# Designing a minibinder for an IDEAL domain-containing protein

The target is an IDEAL domain-containing protein from Thermoactinomycetaceae, or possibly one domain of it. Its site is a helical surface where arginines and histidines lie among other polar and hydrophobic residues.

Target sequence: MAKHKSYTKEKKPNNPPKPRYTNQANLFHRDVIAPLERRYRQCLQAREYESARALLRELETARREHRILIHRNERVKIN

Starting 71-residue minibinder: MKEAVERMIELAKIDGKAGRMALYDYTHSFMDATVFSKEDNAIASELSDVIHEGSQKEVIAYLEALLERVQ

A model of the two together, with the target as the first chain:
């Protein structure tokens, strides 16, 4: 299953597809917002309320940045 | 959860950026204020991803399916 290391998918596409685009806000959501949301929920479920409160503050800050990126509507290429 | 999802659907049907932003604001406030069960935690993550990445039609379809699951 996971095992064979000769497979390194990031190295060599067989046939380069057409470029795909997403906007910068979607990348920020995937890389910053979604992980913070998951950690926040994990802390709530574990009843770690001090950590949850700190994460919620981080999340509020990150969501303000995210809103700026949404309004910029800048598209970036992904491969 | 039912009433929240119904509200999300109303917001998702509003055309344009203003509707999308209203959906984000409402959905994030609901999710942050809600303690999800372990079983529902995957739903919360999925919902966050869909409202940010999906087209308006995809978001509406997702939310309508979610409404059936939570009833």
């Amino acid at each position: 299953m996971a095992k064979h290391k000769s497979y390194t998918k990031e190295k060599k596409p067989n046939n380069p597809p057409k470029p795909r685009y997403t906007n910068q806000a979607n990348l920020f959501h995937r890389d910053v917002i979604a992980p913070l949301e998951r950690r926040y929920r994990q802390c709530l479920q574990a009843r770690e309320y001090e950590s949850a409160r700190a994460l919620l503050r981080e999340l509020e800050t990150a969501r303000r940045e995210h809103r700026i990126l949404i309004h910029r509507n800048e598209r970036v290429k992904i491969n | 959860m039912k009433e929240a999802v119904e509200r999300m659907i109303e917001l998702a049907k509003i055309d344009g950026k203003a509707g999308r932003m209203a959906l984000y604001d409402y959905t994030h406030s609901f999710m942050d204020a809600t303690v999800f069960s372990k079983e529902d935690n995957a739903i919360a993550s999925e919902l966050s991803d869909v409202i940010h990445e999906g087209s308006q039609k995809e978001v509406i379809a997702y939310l309508e399916a979610l409404l059936e699951r939570v009833q």

All structures and binding outcomes here are computed from modelled interfaces rather than measured. Each mutant is made from, and compared with, the best design so far, called the reference. Residues belong to the binder unless identified as the target's.

## Helices 2 and 3 and their connecting loop

Q: What does D32E in helix 2 do?

A: Predicted binding is greatly reduced. D32 forms a salt bridge with target R63, a backbone hydrogen bond with target Y40 and a packing contact with target L56. The mutant cannot be placed reliably on the target. Since glutamate keeps the charge, its extra length is the likely problem.

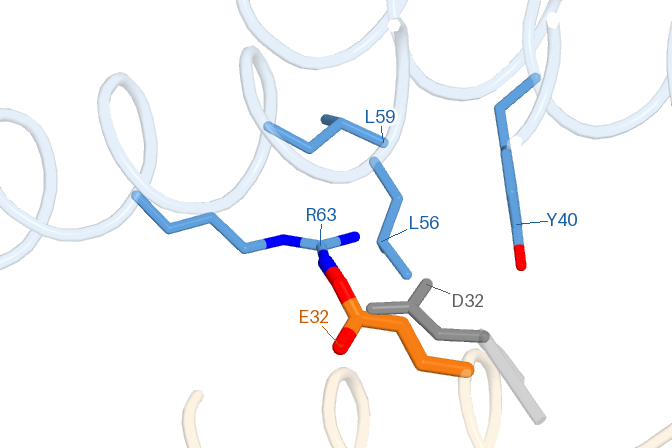
D32E beside target Y40, L56, L59 and R63, with the old side chain gray, the new one orange and target residues blue. Here and below, any dashes link polar atoms that lie close in one sampled model; the text counts only contacts that most of the models share.

Q: How does F36E in the loop fare with H52T in helix 3?

A: The pair ranks far lower. F36 only grazes target R41 and Q45, while H52 rests against target H29 and H66. A short threonine may fail to span those histidines, but the mutant's placement is uncertain and either mutation could be responsible.

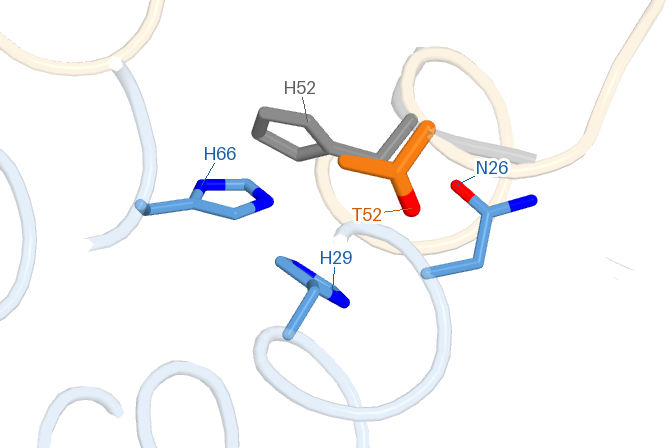
H52T overlaid on the reference pose, with target N26, H29 and H66.

Q: What follows from A18K in helix 2?

A: It comes out far ahead in the prediction and becomes the reference. Neither alanine nor lysine holds a lasting target contact here, and N41 stops packing against target R41. The contacts do not explain the gain.

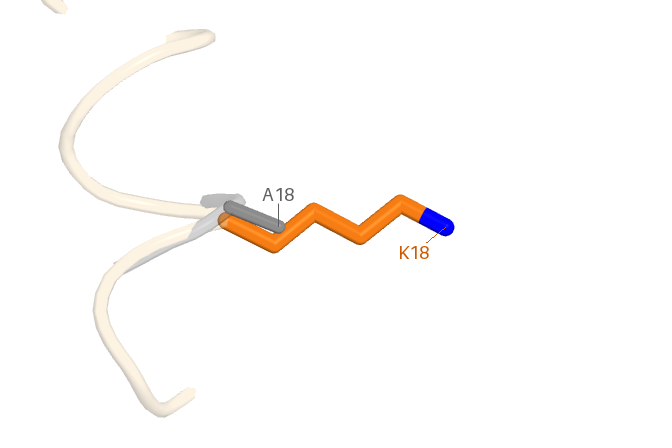
A18K, with no target residue near enough to draw.

Q: What happens with K17P in helix 2 and A44F in helix 3?

A: This mutant is much less likely to bind, by the model. K17 brushes target I70 and H71, and A44 sits against target R41; the mutant has no dependable pose. Proline may disturb the helix, or phenylalanine may crowd a space suited to alanine.

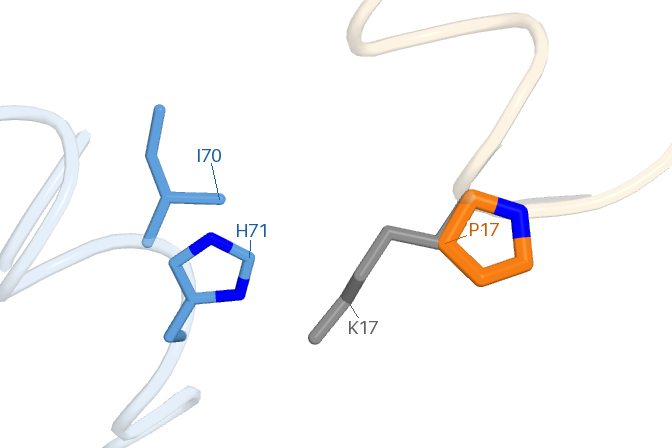
K17P overlaid on the reference pose, with target I70 and H71.

Q: How do F36Y in the loop and S48E in helix 3 compare with the reference?

A: They are predicted to be strongly deleterious together. In this reference, F36 lies against target R41 and makes a backbone hydrogen bond with target Q45, while S48 hydrogen-bonds to target H29 and E37. The new contacts are uncertain. Repulsion between E48 and target E37 is plausible, although the tyrosine could also contribute.

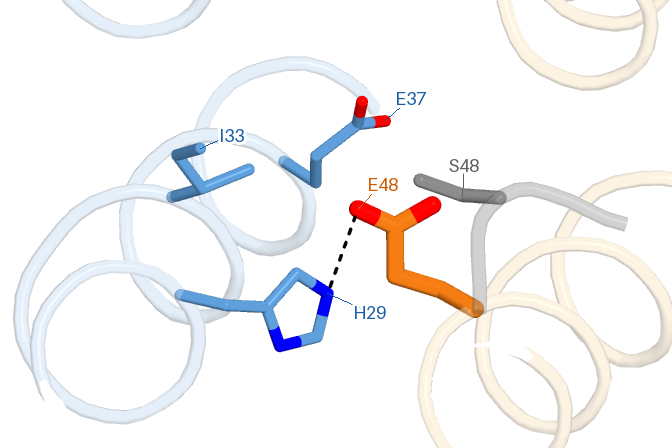
S48E with target H29, I33 and E37.

## Helix 3 and its neighbors

Q: What is the effect of S45D and E53M, both in helix 3?

A: Predicted binding is improved, and both are carried forward. S45 hydrogen-bonds to target R41, whereas D45 forms salt bridges with target R38 and R41. E53 hardly reaches target N26, whereas M53 packs against target N26 and H29. K17 also settles against target H71. Charge pairing and added nonpolar contact may both help.

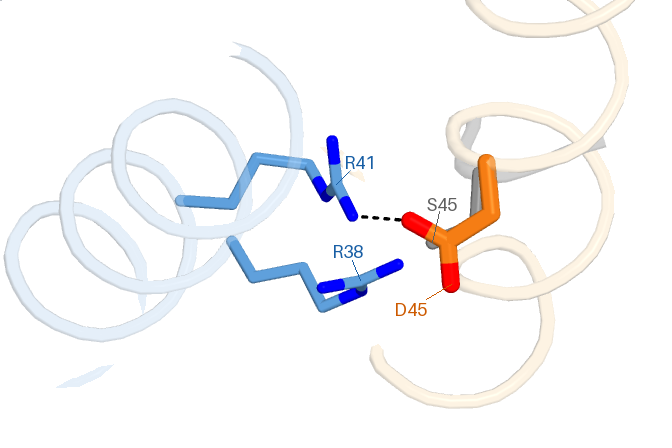
S45D with target R38 and R41.

Q: Where does H28F in helix 2 rank when paired with the reversion M53E?

A: It ranks far lower. F28 lies against target R63 as histidine does, while E53 keeps contact with target N26 but loses target H29. That lost packing may matter, though the two mutations are not separated.

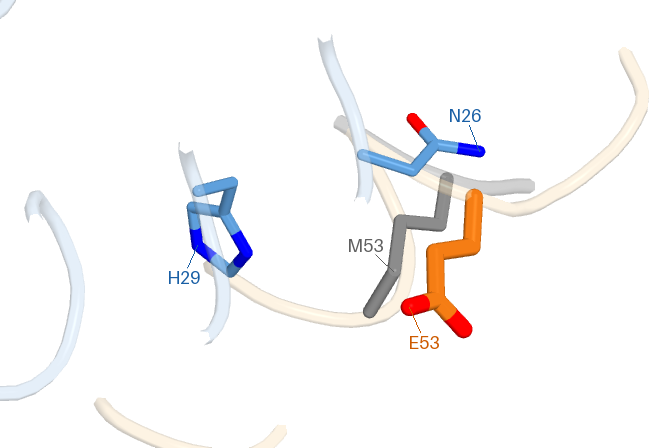
M53E with target N26 and H29.

Q: How does K17I with D45R fare?

A: The mutant falls far behind in the prediction. K17 hydrogen-bonds to target H71 and D45 pairs with target R38 and R41, but no trustworthy arrangement emerges once they are replaced. An arginine facing two arginines probably brings repulsion, and isoleucine has no polar side chain to offer.

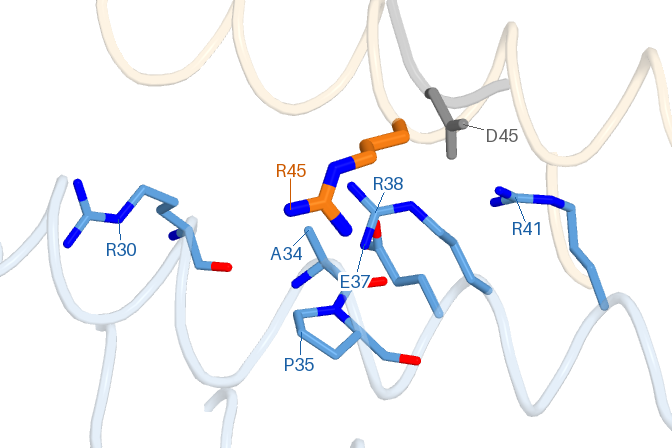
D45R overlaid on the reference pose, with nearby target residues including E37, R38 and R41.

Q: What do S37T in the loop and D49N in helix 3 do?

A: Predicted binding is essentially unchanged, so the reference stays. Serine and threonine both just skim target Q45. N49 loses the hydrogen bond D49 makes to target H29, and K17 stops packing against target H71, suggesting that these contacts are dispensable.

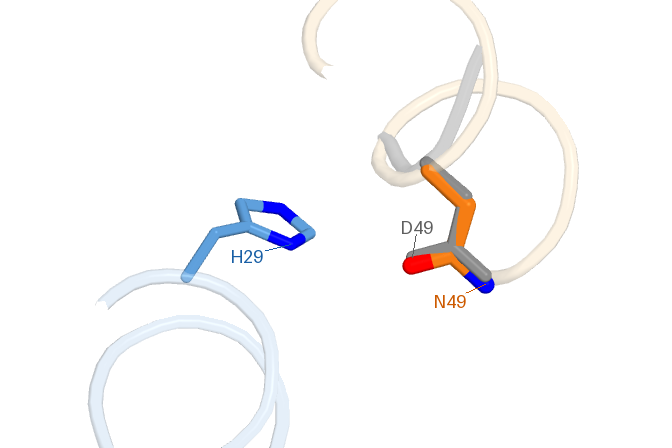
D49N with target H29.

Q: What about S48N with M53L?

A: The combination is predicted to be highly deleterious. N48 keeps serine's hydrogen bond to target E37 and presses against target H29, while L53 retains target N26 but loses methionine's contact with target H29. Altered packing around that histidine may be the cost.

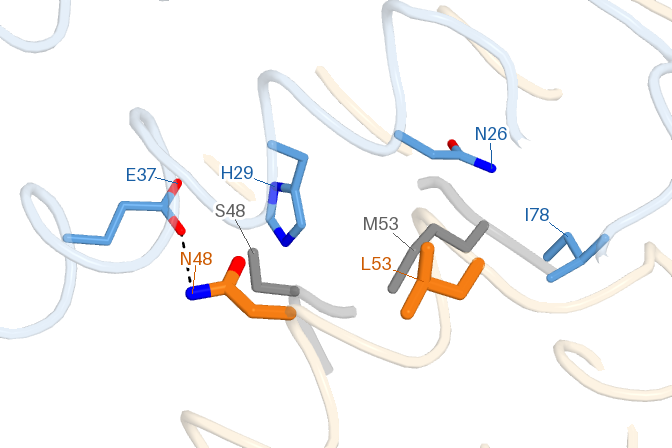
S48N and M53L with target N26, H29, E37 and I78.

## The aromatic positions and their surroundings

Q: What results from T27Y in helix 2 with H52F in helix 3?

A: The mutant ranks higher and becomes the reference. T27 has no consistent partner, but Y27 reaches target E37, packing against it and forming a hydrogen bond. F52 keeps histidine's contacts with target H29 and H66, and H28 gains a hydrogen bond to target R63. Tyrosine's reach is a plausible benefit, though phenylalanine may share the credit.

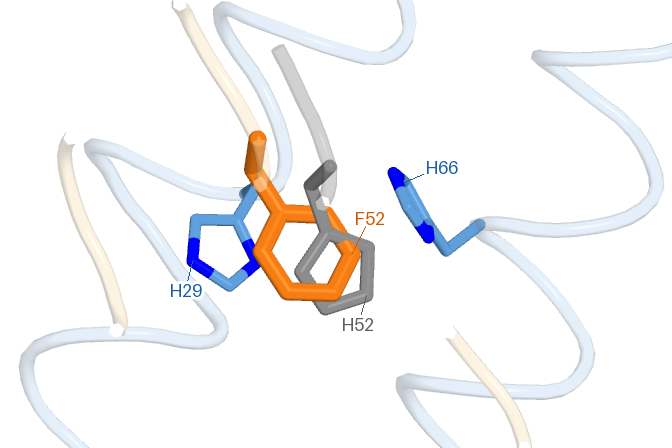
H52F with target H29 and H66.

Q: How does D32Q with F36L perform?

A: By the model, it is far less likely to bind. D32 engages target Y40, L56 and R63, and F36 engages target R41 and Q45; their replacements yield no reliable pose. Glutamine removes the charge and, like glutamate earlier, lengthens the side chain. Losing the loop's aromatic ring may add to the damage.

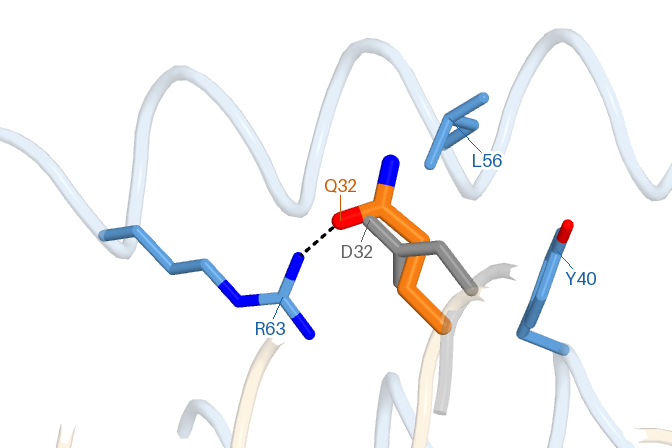
D32Q with target Y40, L56 and R63.

Q: What happens when H28W joins the loop mutation V35Y?

A: Predicted binding is reduced. W28 trades histidine's hydrogen bond to target R63 for one to target E37 and adds packing against target H66, while Y27 stops packing against target E37. V35 grazes target L44, whereas Y35, along with K38, meets target Q45. The new contacts apparently do not repay the losses.

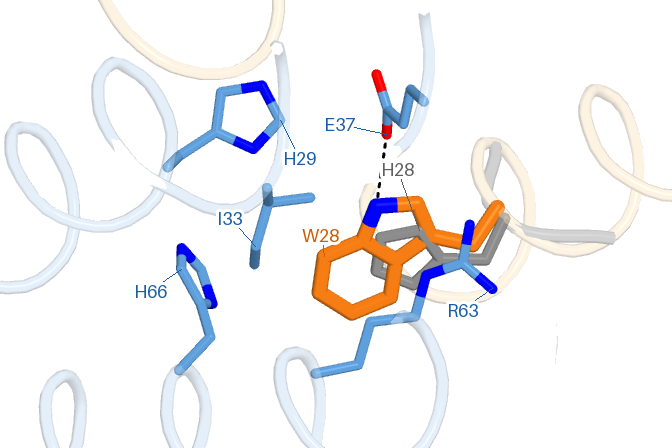
H28W with target H29, I33, E37, R63 and H66.

Q: What do A44D and F52Q do together?

A: They come out far behind in the prediction. A44 rests against target R41 and F52 against target H29 and H66, but the mutant's position is unresolved. Both mutations make a nonpolar contact residue polar, which may spoil the fit even with an arginine near the new aspartate.

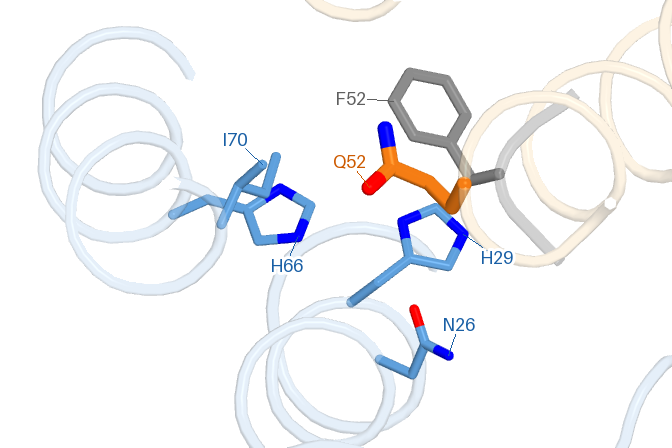
F52Q with target N26, H29, H66 and I70.

Q: How does M21V in helix 2 fare with F52W?

A: Predicted binding drops sharply. M21 lies against target R67 and I70, while the shorter valine has no stable contact. W52 keeps both target histidines and adds target I70, but Y27 loses its packing against target E37. Methionine's lost reach, tryptophan's bulk or both may be responsible.

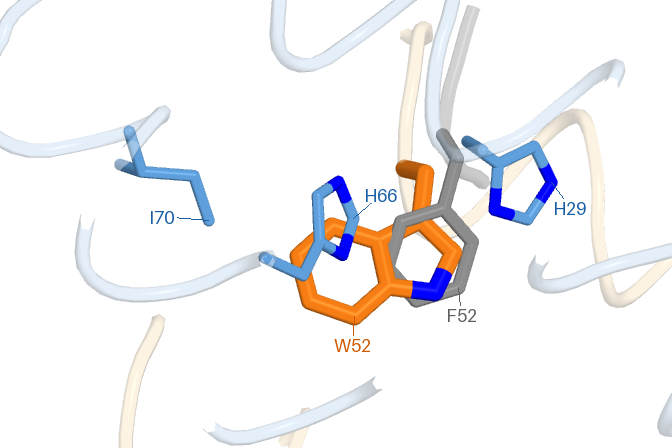
F52W with target H29, H66 and I70.

Q: What does H28W do alone?

A: It is predicted to be deleterious. Tryptophan again hydrogen-bonds to target E37 instead of target R63. Y24 and Y27 lose packing against target I70 and E37 respectively, and S48 loses a backbone hydrogen bond with target H29. The larger ring seems to unsettle the interface, and could account for the earlier result with V35Y.

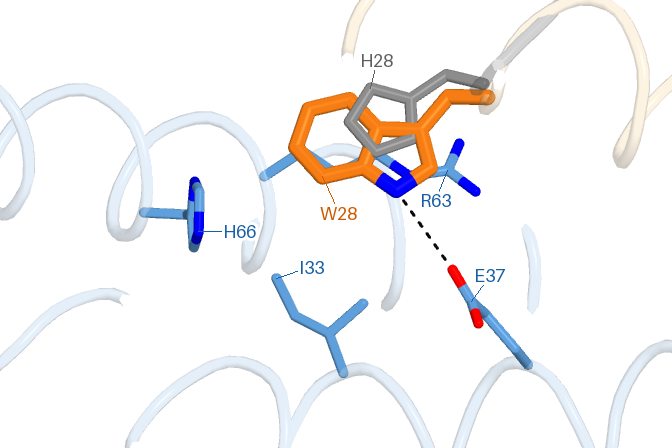
H28W with target I33, E37, R63 and H66.

Q: Where do D25G and H28Y, both in helix 2, leave the design?

A: It ranks lower. Glycine removes the salt bridge to target R67 and may loosen the helix. Y28 touches target R63 without histidine's hydrogen bond, and M21 loses target I70. Either mutation could explain the decline.

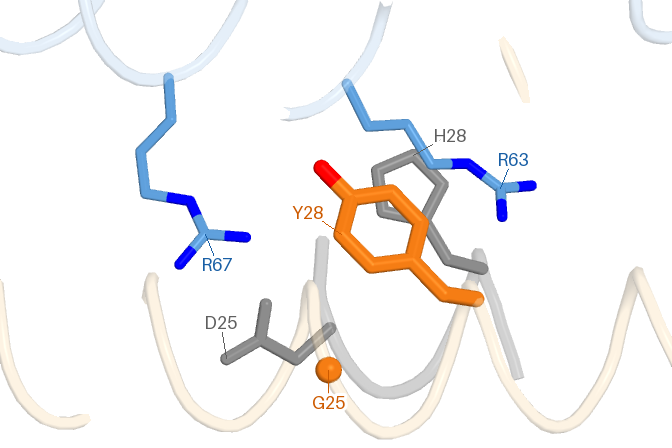
H28Y and D25G with target R63 and R67.

Q: What is the effect of F52S with M53L?

A: The model finds this mutant less likely to bind. S52 hydrogen-bonds to target H29 but gives up the ring's contact with target H66. L53 keeps target N26, and both it and D49 gain contacts with target H29. Meanwhile, Y27 loses packing against target E37, and H28 its hydrogen bond to target R63. Extra contact with one histidine seems a poor substitute for spanning both.

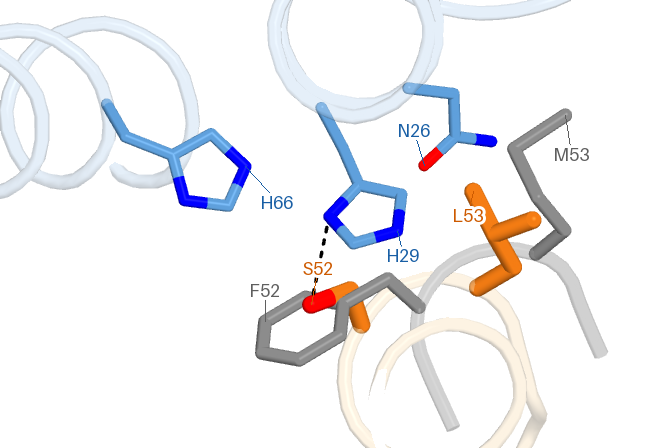
F52S and M53L with target N26, H29 and H66.

## The whole interface

The best design carries A18K, T27Y, S45D, H52F and E53M. It ranks far higher than the start, and its interface is predicted with confidence.

Final sequence: MKEAVERMIELAKIDGKKGRMALYDYYHSFMDATVFSKEDNAIADELSDVIFMGSQKEVIAYLEALLERVQ

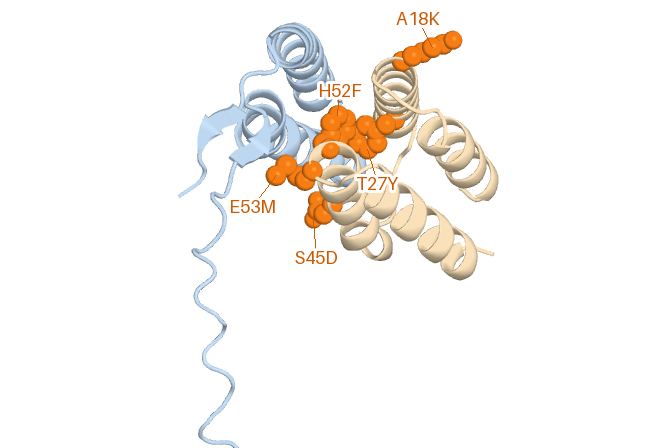
The final complex, with the target pale blue, the binder pale orange and side chains that differ from the start as orange spheres.

The predictions favor aspartates facing the target's arginines: D25 at target R67, D32 at target R63 and D45 at target R38 and R41. Around these they favor nonpolar or aromatic packing, with M21 and Y24 at target I70, F36 at target R41, F52 across target H29 and H66, and M53 at target N26.

The preferred design also has hydrogen-bonding rings, Y27 toward target E37 and H28 toward target R63, and keeps A44 and S48 small. K18 is favored for reasons the contacts do not reveal.

The clearest things to avoid, by the model, are lengthening D32 to glutamate and enlarging H28 to tryptophan. Paired mutations argue less directly against proline at 17, a short side chain at 21, positive charge at 45, larger residues at 44 or 48, and loss of the ring at 52.